The starting design was a 91-residue minibinder that lay against a bacterial protein containing a Ppx/GppA phosphatase C-terminal domain.

Target: MIPDSPLIREATAWMIQIEKEPKHVRHVTLWSTFLFRKLASVHRLPETELELLVTASLLHDIGWSTATKELPHHKESARLIREHTWKDLSRSQTEFIALLARYHRKSVPSPTHRRYVNLSKAKKYHLHYLAGILRVADALDRSHCQSLHPGELEIRPGVCLIHVTGQDTGEAQFGIERKGDLFQQAFGCKPFLKPNS

Starting binder: GIELDFSPVRGLLEEYGIDEAEFEAYVLERLAYLERAVEESPDEDLDPDERASELDLAAAATKEGFEEALGEPPSEDPDVYLDLAAAMMRR

Predicted complex (target, then binder):
């Protein structure tokens, strides 16, 4: 269940105005919520962090509206989030959501990154878990067809089996092999898809 | 490496009851770690304005010093630590 709050209503309203593929980001949000809750025993984060993850999931691709070859969309998403006049976010929470969008693809957080190195130790740990989830959730809809749906999640030593139903498992597995790096770093297990035959 | 004069933070350390010698040792150790991490990371995909400066590293190490001593940072405003670091880095 995706949480319902003033923040999430604000983010959804903005997403509807600017997002070219609202079905994709809604599906990524469903996957992010599923993963967050099924992995709660590992990350042990409060439900307030789920609100931030959901907000980032809805908004992670808005940067396509302003992207160029010099301005990649994940960095443009972060910029747009920072520049937005938020009613229900502090400056600190806004920066955190922007970083989640920034890190949903490409390089993982690093001490060489100005905005990462200045986070508190606690926020760095939260960022690792939540961006790790978002990268995998985004990969699960790599086809942009919303064809994969969650079944169960199994945590085994070194492995996280994500049971799925639907289509495009090969494309999603390819995406997870590329974008599961931060997830593996944070959770200590490698994500794999398991089709429900 | 980056040299720090801890004089600008001494009053705050006294106000918070933080051991000056332990704070200084911790901050310098963390700063050395951060400098090494940046030096050993040749990330060519990073825009110049995204790369941590010497000031960013000093501010991060200072914030971590307060976090270690107090359990949490005394301020959520990153500019607090940038201002302190700038003062500590002046010649």
């Amino acid at each position: 269940m995706i949480p319902d709050s003033p923040l999430i209503r604000e983010a959804t309203a903005w997403m509807i105005q600017i997002e070219k593929e609202p079905k994709h980001v809604r599906h990524v949000t469903l996957w992010s919520t599923f993963l967050f809750r099924k992995l709660a025993s590992v990350h042990r984060l409060p439900e307030t962090e789920l609100e931030l993850l959901v907000t980032a999931s809805l908004l992670h691709d808005i940067g396509w509206s302003t992207a160029t070859k010099e301005l990649p969309h994940h960095k443009e998403s972060a910029r747009l989030i920072r520049e937005h006049t938020w009613k229900d976010l502090s400056r600190s929470q806004t920066e955190f959501i922007a970083l989640l969008a920034r890190y949903h693809r490409k390089s993982v957080p690093s001490p060489t990154h100005r905005r990462y190195v200045n986070l508190s130790k606690a926020k760095k740990y939260h960022l690792h878990y939540l961006a790790g989830i978002l990268r995998v959730a985004d990969a699960l809809d790599r086809s942009h067809c919303q064809s994969l749906h969650p079944g169960e999640l199994e945590i085994r030593p070194g492995v996280c089996l994500i049971h799925v139903t639907g289509q495009d498992t090969g494309e999603a597995q390819f995406g997870i092999e590329r974008k599961g790096d931060l997830f593996q770093q944070a959770f200590g297990c490698k994500p794999f898809l398991k089709p429900n035959s | 490496g980056i040299e720090l004069d801890f004089s600008p933070v001494r009053g705050l350390l006294e106000e918070y009851g933080i051991d000056e010698a332990e704070f200084e040792a911790y901050v310098l150790e963390r700063l050395a770690y951060l400098e090494r991490a940046v030096e050993e990371s040749p990330d060519e995909d990073l825009d110049p304005d995204e790369r941590a400066s010497e000031l960013d590293l000093a501010a991060a190490a200072t914030k971590e010093g307060f976090e270690e001593a107090l359990g949490e940072p005394p301020s959520e405003d990153p500019d607090v630590y940038l201002d302190l670091a700038a003062a500590m880095m002046r010649r």

The binder's second helix rested on target Pro111, Thr112 and Val117. An acidic loop followed, reaching target Lys75, Arg102 and Thr112 to Arg114, and the third helix ran past Val117 to Lys124. All structures and binding effects here are model predictions, and experiments might show otherwise. Each mutant carried swaps in the binder and was compared with the reference, the best design so far.

With Leu57Phe + Ala59Pro, the binder was expected to bind far less tightly, and no reliable pose emerged. Both original residues, in the third helix, only grazed the target. Proline may have disrupted the helix, but the swaps could not be judged separately.

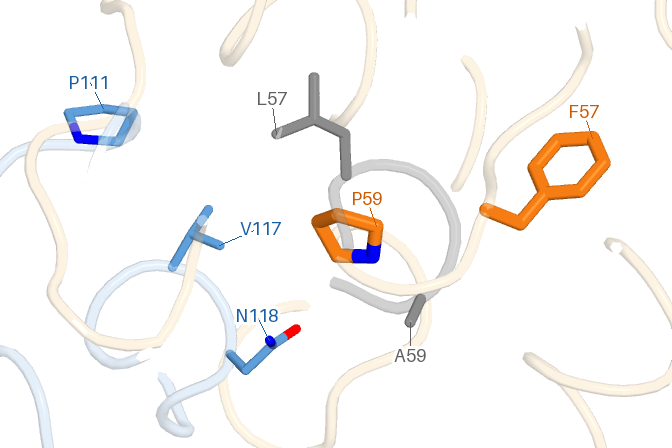
Leu57Phe + Ala59Pro laid onto the reference pose near target Pro111, Val117 and Asn118, with old side chains gray, new ones orange and target residues blue. The close-ups each come from a single predicted structure, whose polar contacts are dashed; the text goes by what most predictions agree on, which may be fewer bonds.

The Asp56Ala + Lys63Glu mutant was predicted to associate far less readily, again without a dependable pose. In the same helix, Asp56 had hydrogen-bonded to target Asn118, and Lys63 to that residue's backbone. Neither alanine nor charged glutamate can donate a side-chain hydrogen bond, and either swap might have been responsible.

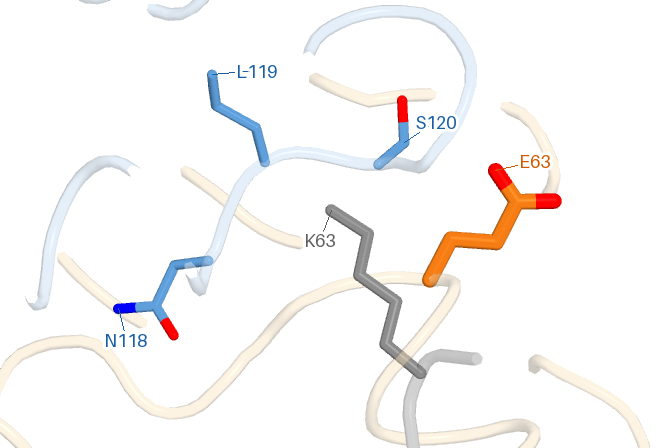
Lys63Glu near target Asn118, Leu119 and Ser120.

Asp56Ser + Lys63Arg was classed as preserving predicted affinity. Arginine reproduced lysine's bond to the target Asn118 backbone and its packing on Ser120. Serine gave up the aspartate's contacts with Arg114 and Asn118, which suggested that they were dispensable in this pairing.

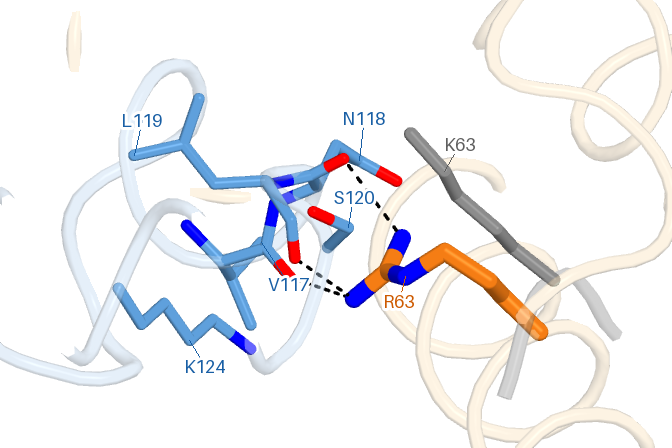
Lys63Arg near target Asn118, Ser120 and Lys124.

When the binder took on Lys63Met, its modelled engagement was greatly enhanced. Methionine lost the bond to target Asn118 but still lay against Ser120, while binder Glu67 gained packing on Lys121 and Glu76 a hydrogen bond to Ser120. A long, uncharged side chain plausibly suited this lysine-rich stretch of the target. This mutant became the reference.

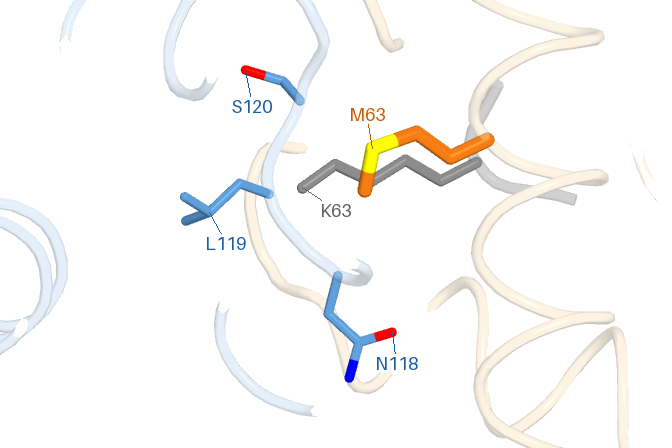
Lys63Met near target Asn118, Leu119 and Ser120.

With Val38Tyr, the binder was expected to bind more tightly. In the second helix, valine had touched target Pro111 and Thr112, whereas tyrosine met only Thr112. The gain may have arisen in the adjoining loop: although some salt bridges lapsed, binder Ser41 now bonded to Ser110, and Glu44 to Arg102 and Ser107. The swap was carried forward.

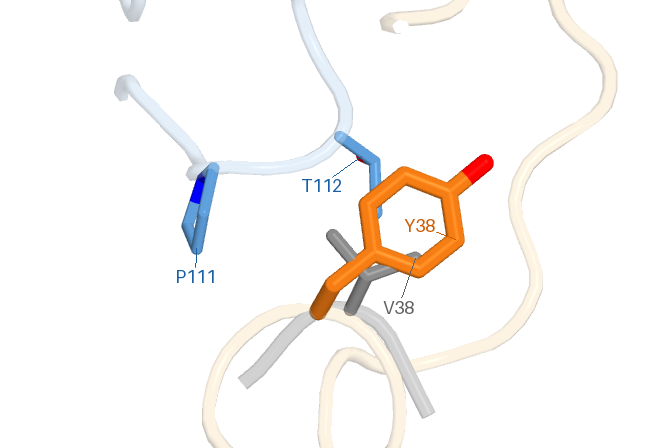
Val38Tyr beside target Pro111 and Thr112.

The Glu67Trp mutant was predicted to associate far less readily. In the third helix, the glutamate had rested on target Ser120 and Lys121 and hydrogen-bonded to the backbone of Lys121 and Ala122. Tryptophan made no lasting contact and the pose shifted, probably because an indole could not replace a carboxylate as a hydrogen-bond acceptor.

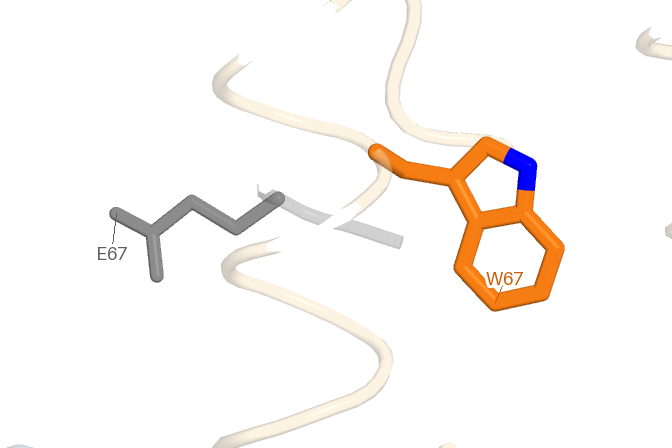
Glu67Trp, with the old binder laid onto the new pose and no target residue close enough to draw.

Glu50Phe + Glu68Arg was classed as sharply lowering predicted affinity. At loop position 50, phenylalanine kept the backbone bond to target Arg114 but traded a salt bridge with Lys75 for packing on Arg102 and His113. Binder Leu46 also lost its contacts. Position 68 stayed clear of the target, though its charge reversal may have contributed.

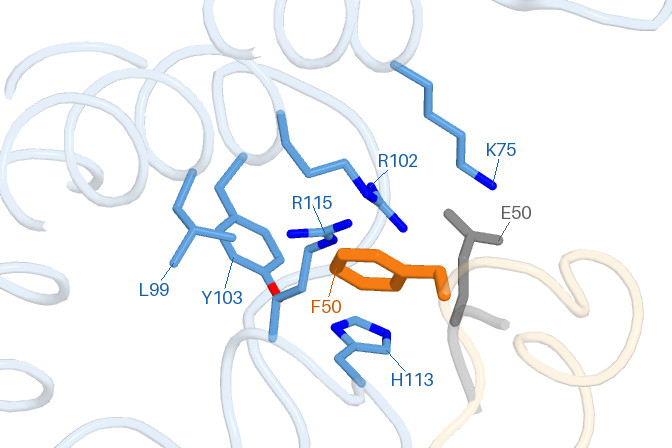
Glu50Phe among target Lys75, Arg102 and His113.

When the binder took on Glu44Tyr + Asp49Trp, its modelled engagement was preserved. Tyr44 packed on target Lys106 and Ser107 in place of the glutamate's bonds to Arg102, Ser107 and His113, and Trp49 lost a backbone bond to Arg114. New bonds from binder Asp45 to His74 and Lys75 may have compensated. The reference stood.

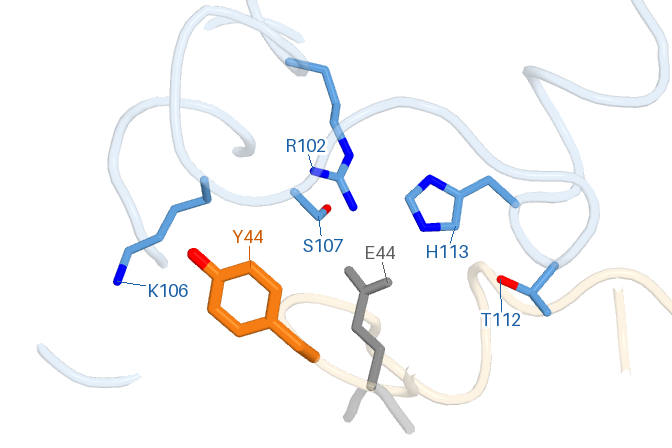
Glu44Tyr near target Arg102, Lys106, Ser107 and His113.

With Ser41Thr + Glu50Tyr, the binder was expected to bind far less tightly. Thr41 exchanged a hydrogen bond to target Ser110 for packing on Thr112. Tyr50 lay against Arg102, His113 and Arg115 without the Lys75 salt bridge, and binder Glu44 lost its bonds. Despite new salt bridges elsewhere, this basic patch seemed to prefer an acid at position 50, although neither aromatic swap was tested alone.

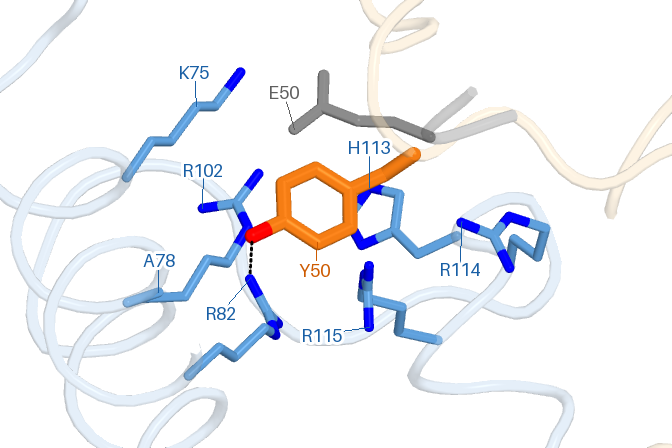
Glu50Tyr among target Lys75, Arg102, His113 and Arg115.

The Arg51Ser mutant was predicted to associate less readily. Both residues only brushed target Thr112 and Arg114, so the effect was probably indirect. Within the loop, binder Asp43 and Asp45 gained contacts, while Ser41 lost Ser110 and Glu44 lost Arg102 and Ser107.

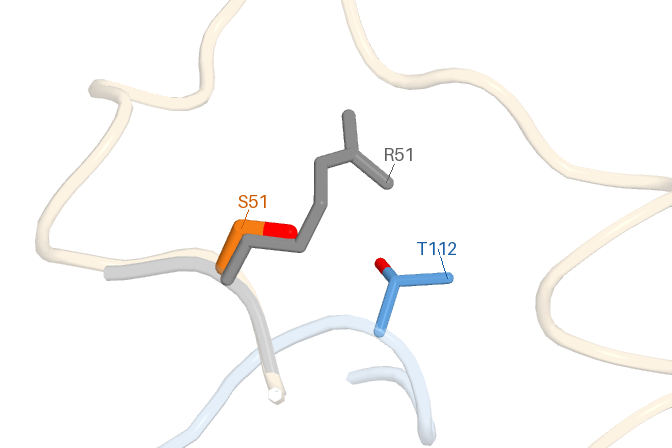
Arg51Ser near target Thr112.

Tyr38Gly + Glu67Gln was classed as lowering predicted affinity. Glycine gave up the packing on target Thr112 and may have loosened the second helix. Glutamine retained the hold on Lys121 but not on Ser120 or Ala122. Either loss could have mattered.

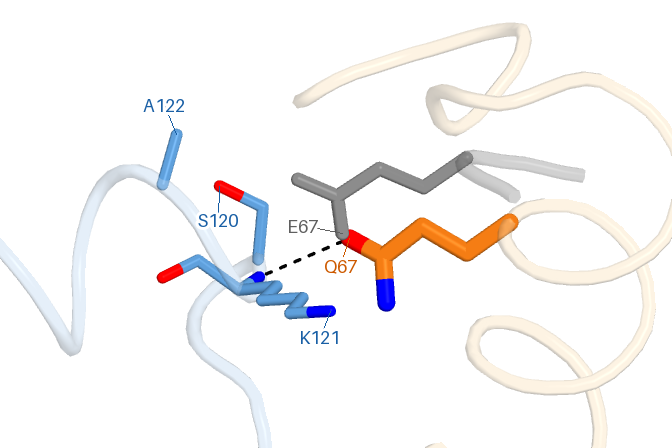
Glu67Gln beside target Ser120, Lys121 and Ala122.

When the binder took on Tyr38Val + Ala52Thr, its modelled engagement was enhanced. The restored valine again touched target Pro111. In the loop, Thr52 kept alanine's backbone bond to Thr112, added hydrogen bonds to the backbone from Pro111 to Arg114, and packed on Val117. Binder Asp56 also gained a salt bridge with Arg114. Since valine had earlier trailed tyrosine, the threonine hydroxyl was the likelier source of the gain, though it was not tested alone. This mutant became the reference.

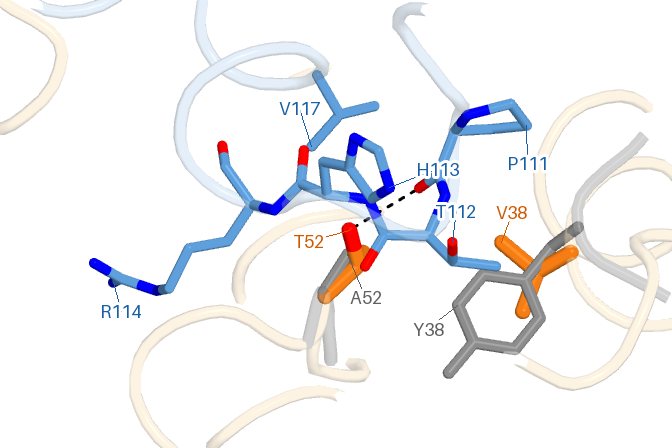
Tyr38Val + Ala52Thr beside target Pro111 to Arg114 and Val117.

With Glu44Pro, the binder was expected to bind less tightly. The glutamate's salt bridge to target Arg102 and bonds to Ser107 and His113 vanished. Unlike the earlier tyrosine, proline supplied no replacement contact, and it may also have constrained the loop.

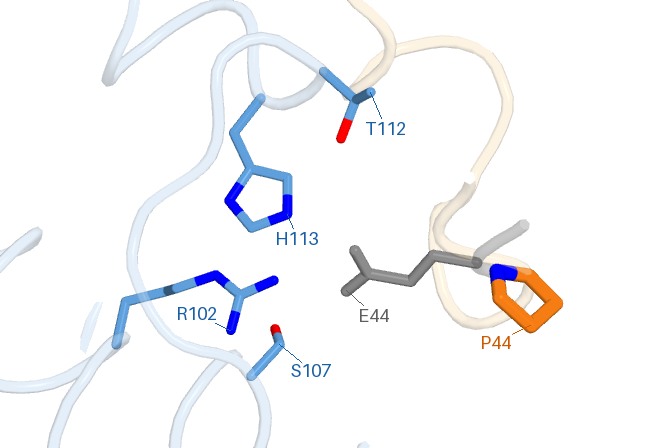
Glu44Pro near target Arg102, Ser107 and His113.

The Leu46Ile + Leu57Arg mutant was predicted to associate less readily. Leu46 had spanned target Thr112 and His113 from the loop, but isoleucine reached only His113, and binder Glu44 lost its bonds to Arg102 and Ser107. Arg57 made no steady contact where leucine had grazed Val117. The cost could not be assigned to either swap.

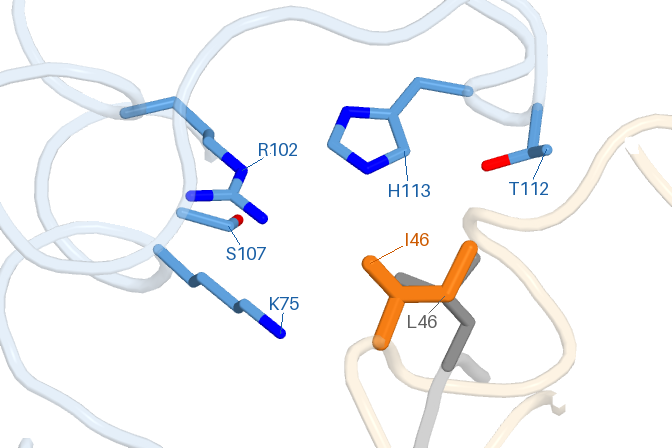
Leu46Ile near target Thr112 and His113.

Glu67Leu was classed as sharply lowering predicted affinity, and it gave no trustworthy pose. Like tryptophan, leucine could not accept the hydrogen bond from the target Lys121 backbone, which strengthened the case for a polar group here.

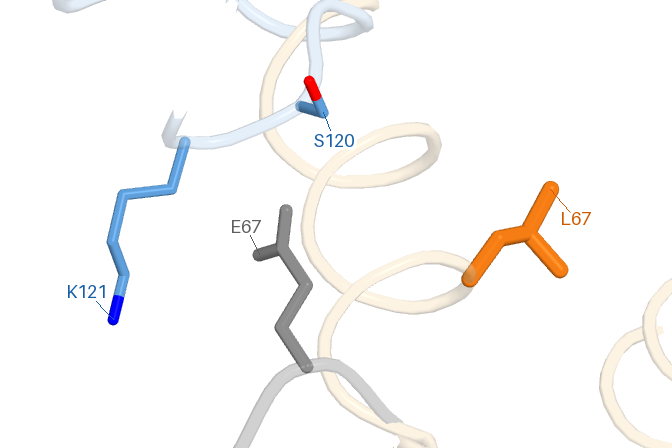
Glu67Leu laid onto the reference pose beside target Ser120 and Lys121.

When the binder took on Glu76Asp, its modelled engagement was preserved. The shorter loop residue lost the hydrogen bond to target Ser120 and merely skimmed Ser92, so that bond apparently contributed little. The reference was retained.

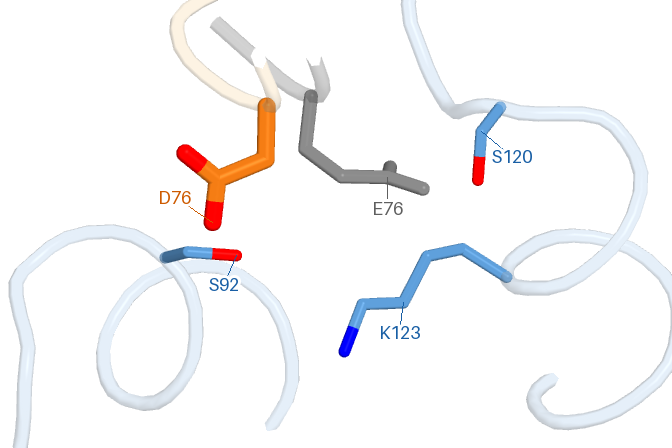
Glu76Asp with target Ser92, Ser120 and Lys123.

With Leu57Phe alone, the binder was expected to bind far less tightly. Leucine had grazed target Val117 and phenylalanine grazed Pro111, so the contacts did not explain the drop. The ring may have disturbed the binder's own packing.

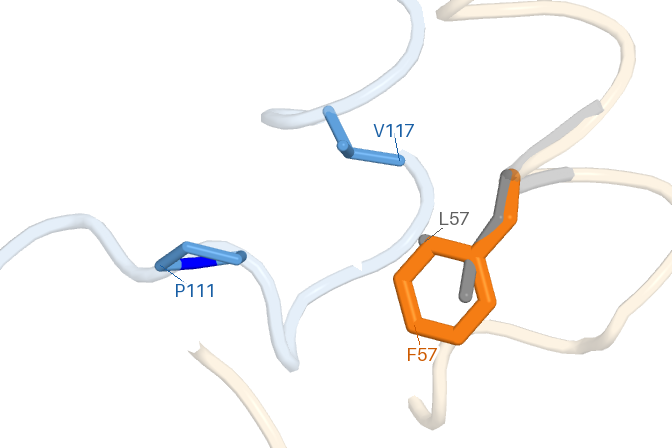
Leu57Phe near target Pro111 and Val117.

The best design overall differed from the start by Ala52Thr + Lys63Met. It had a confidently modelled interface and was predicted to bind far better.

Final binder: GIELDFSPVRGLLEEYGIDEAEFEAYVLERLAYLERAVEESPDEDLDPDERTSELDLAAAATMEGFEEALGEPPSEDPDVYLDLAAAMMRR

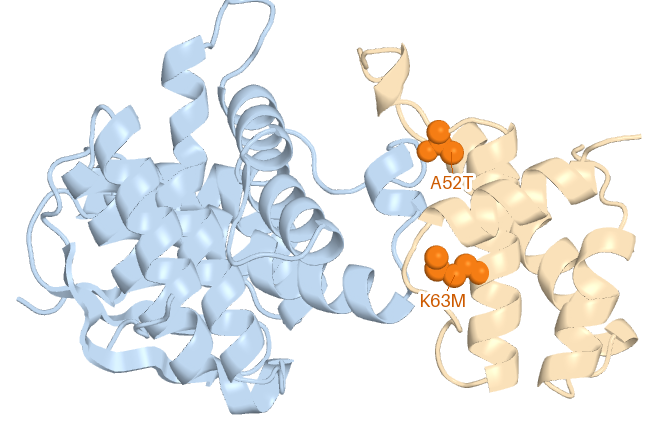
The final complex, with the target pale blue, the binder pale orange and the Ala52Thr and Lys63Met side chains as orange spheres.

The predictions favored a binder that gripped the target's Pro111 to Arg114 loop, with a small hydroxyl-bearing residue, threonine, at binder position 52 and hydrophobic packing from positions 38 and 46. The basic patch at target Lys75 and Arg102 suited glutamates at binder positions 50 and 44, although tyrosine at 44 was tolerated in one pairing. Near target Ser120 and Lys121, the models preferred uncharged methionine at 63 and a hydrogen-bond acceptor, best of all glutamate, at 67. Positions 56 and 76 appeared more forgiving. The changes to avoid were hydrophobic residues at 67, phenylalanine at 57, proline at 44 and serine at 51. On the weaker evidence of paired swaps, aromatics at 50, proline at 59 and an acid at 63 were also disfavored.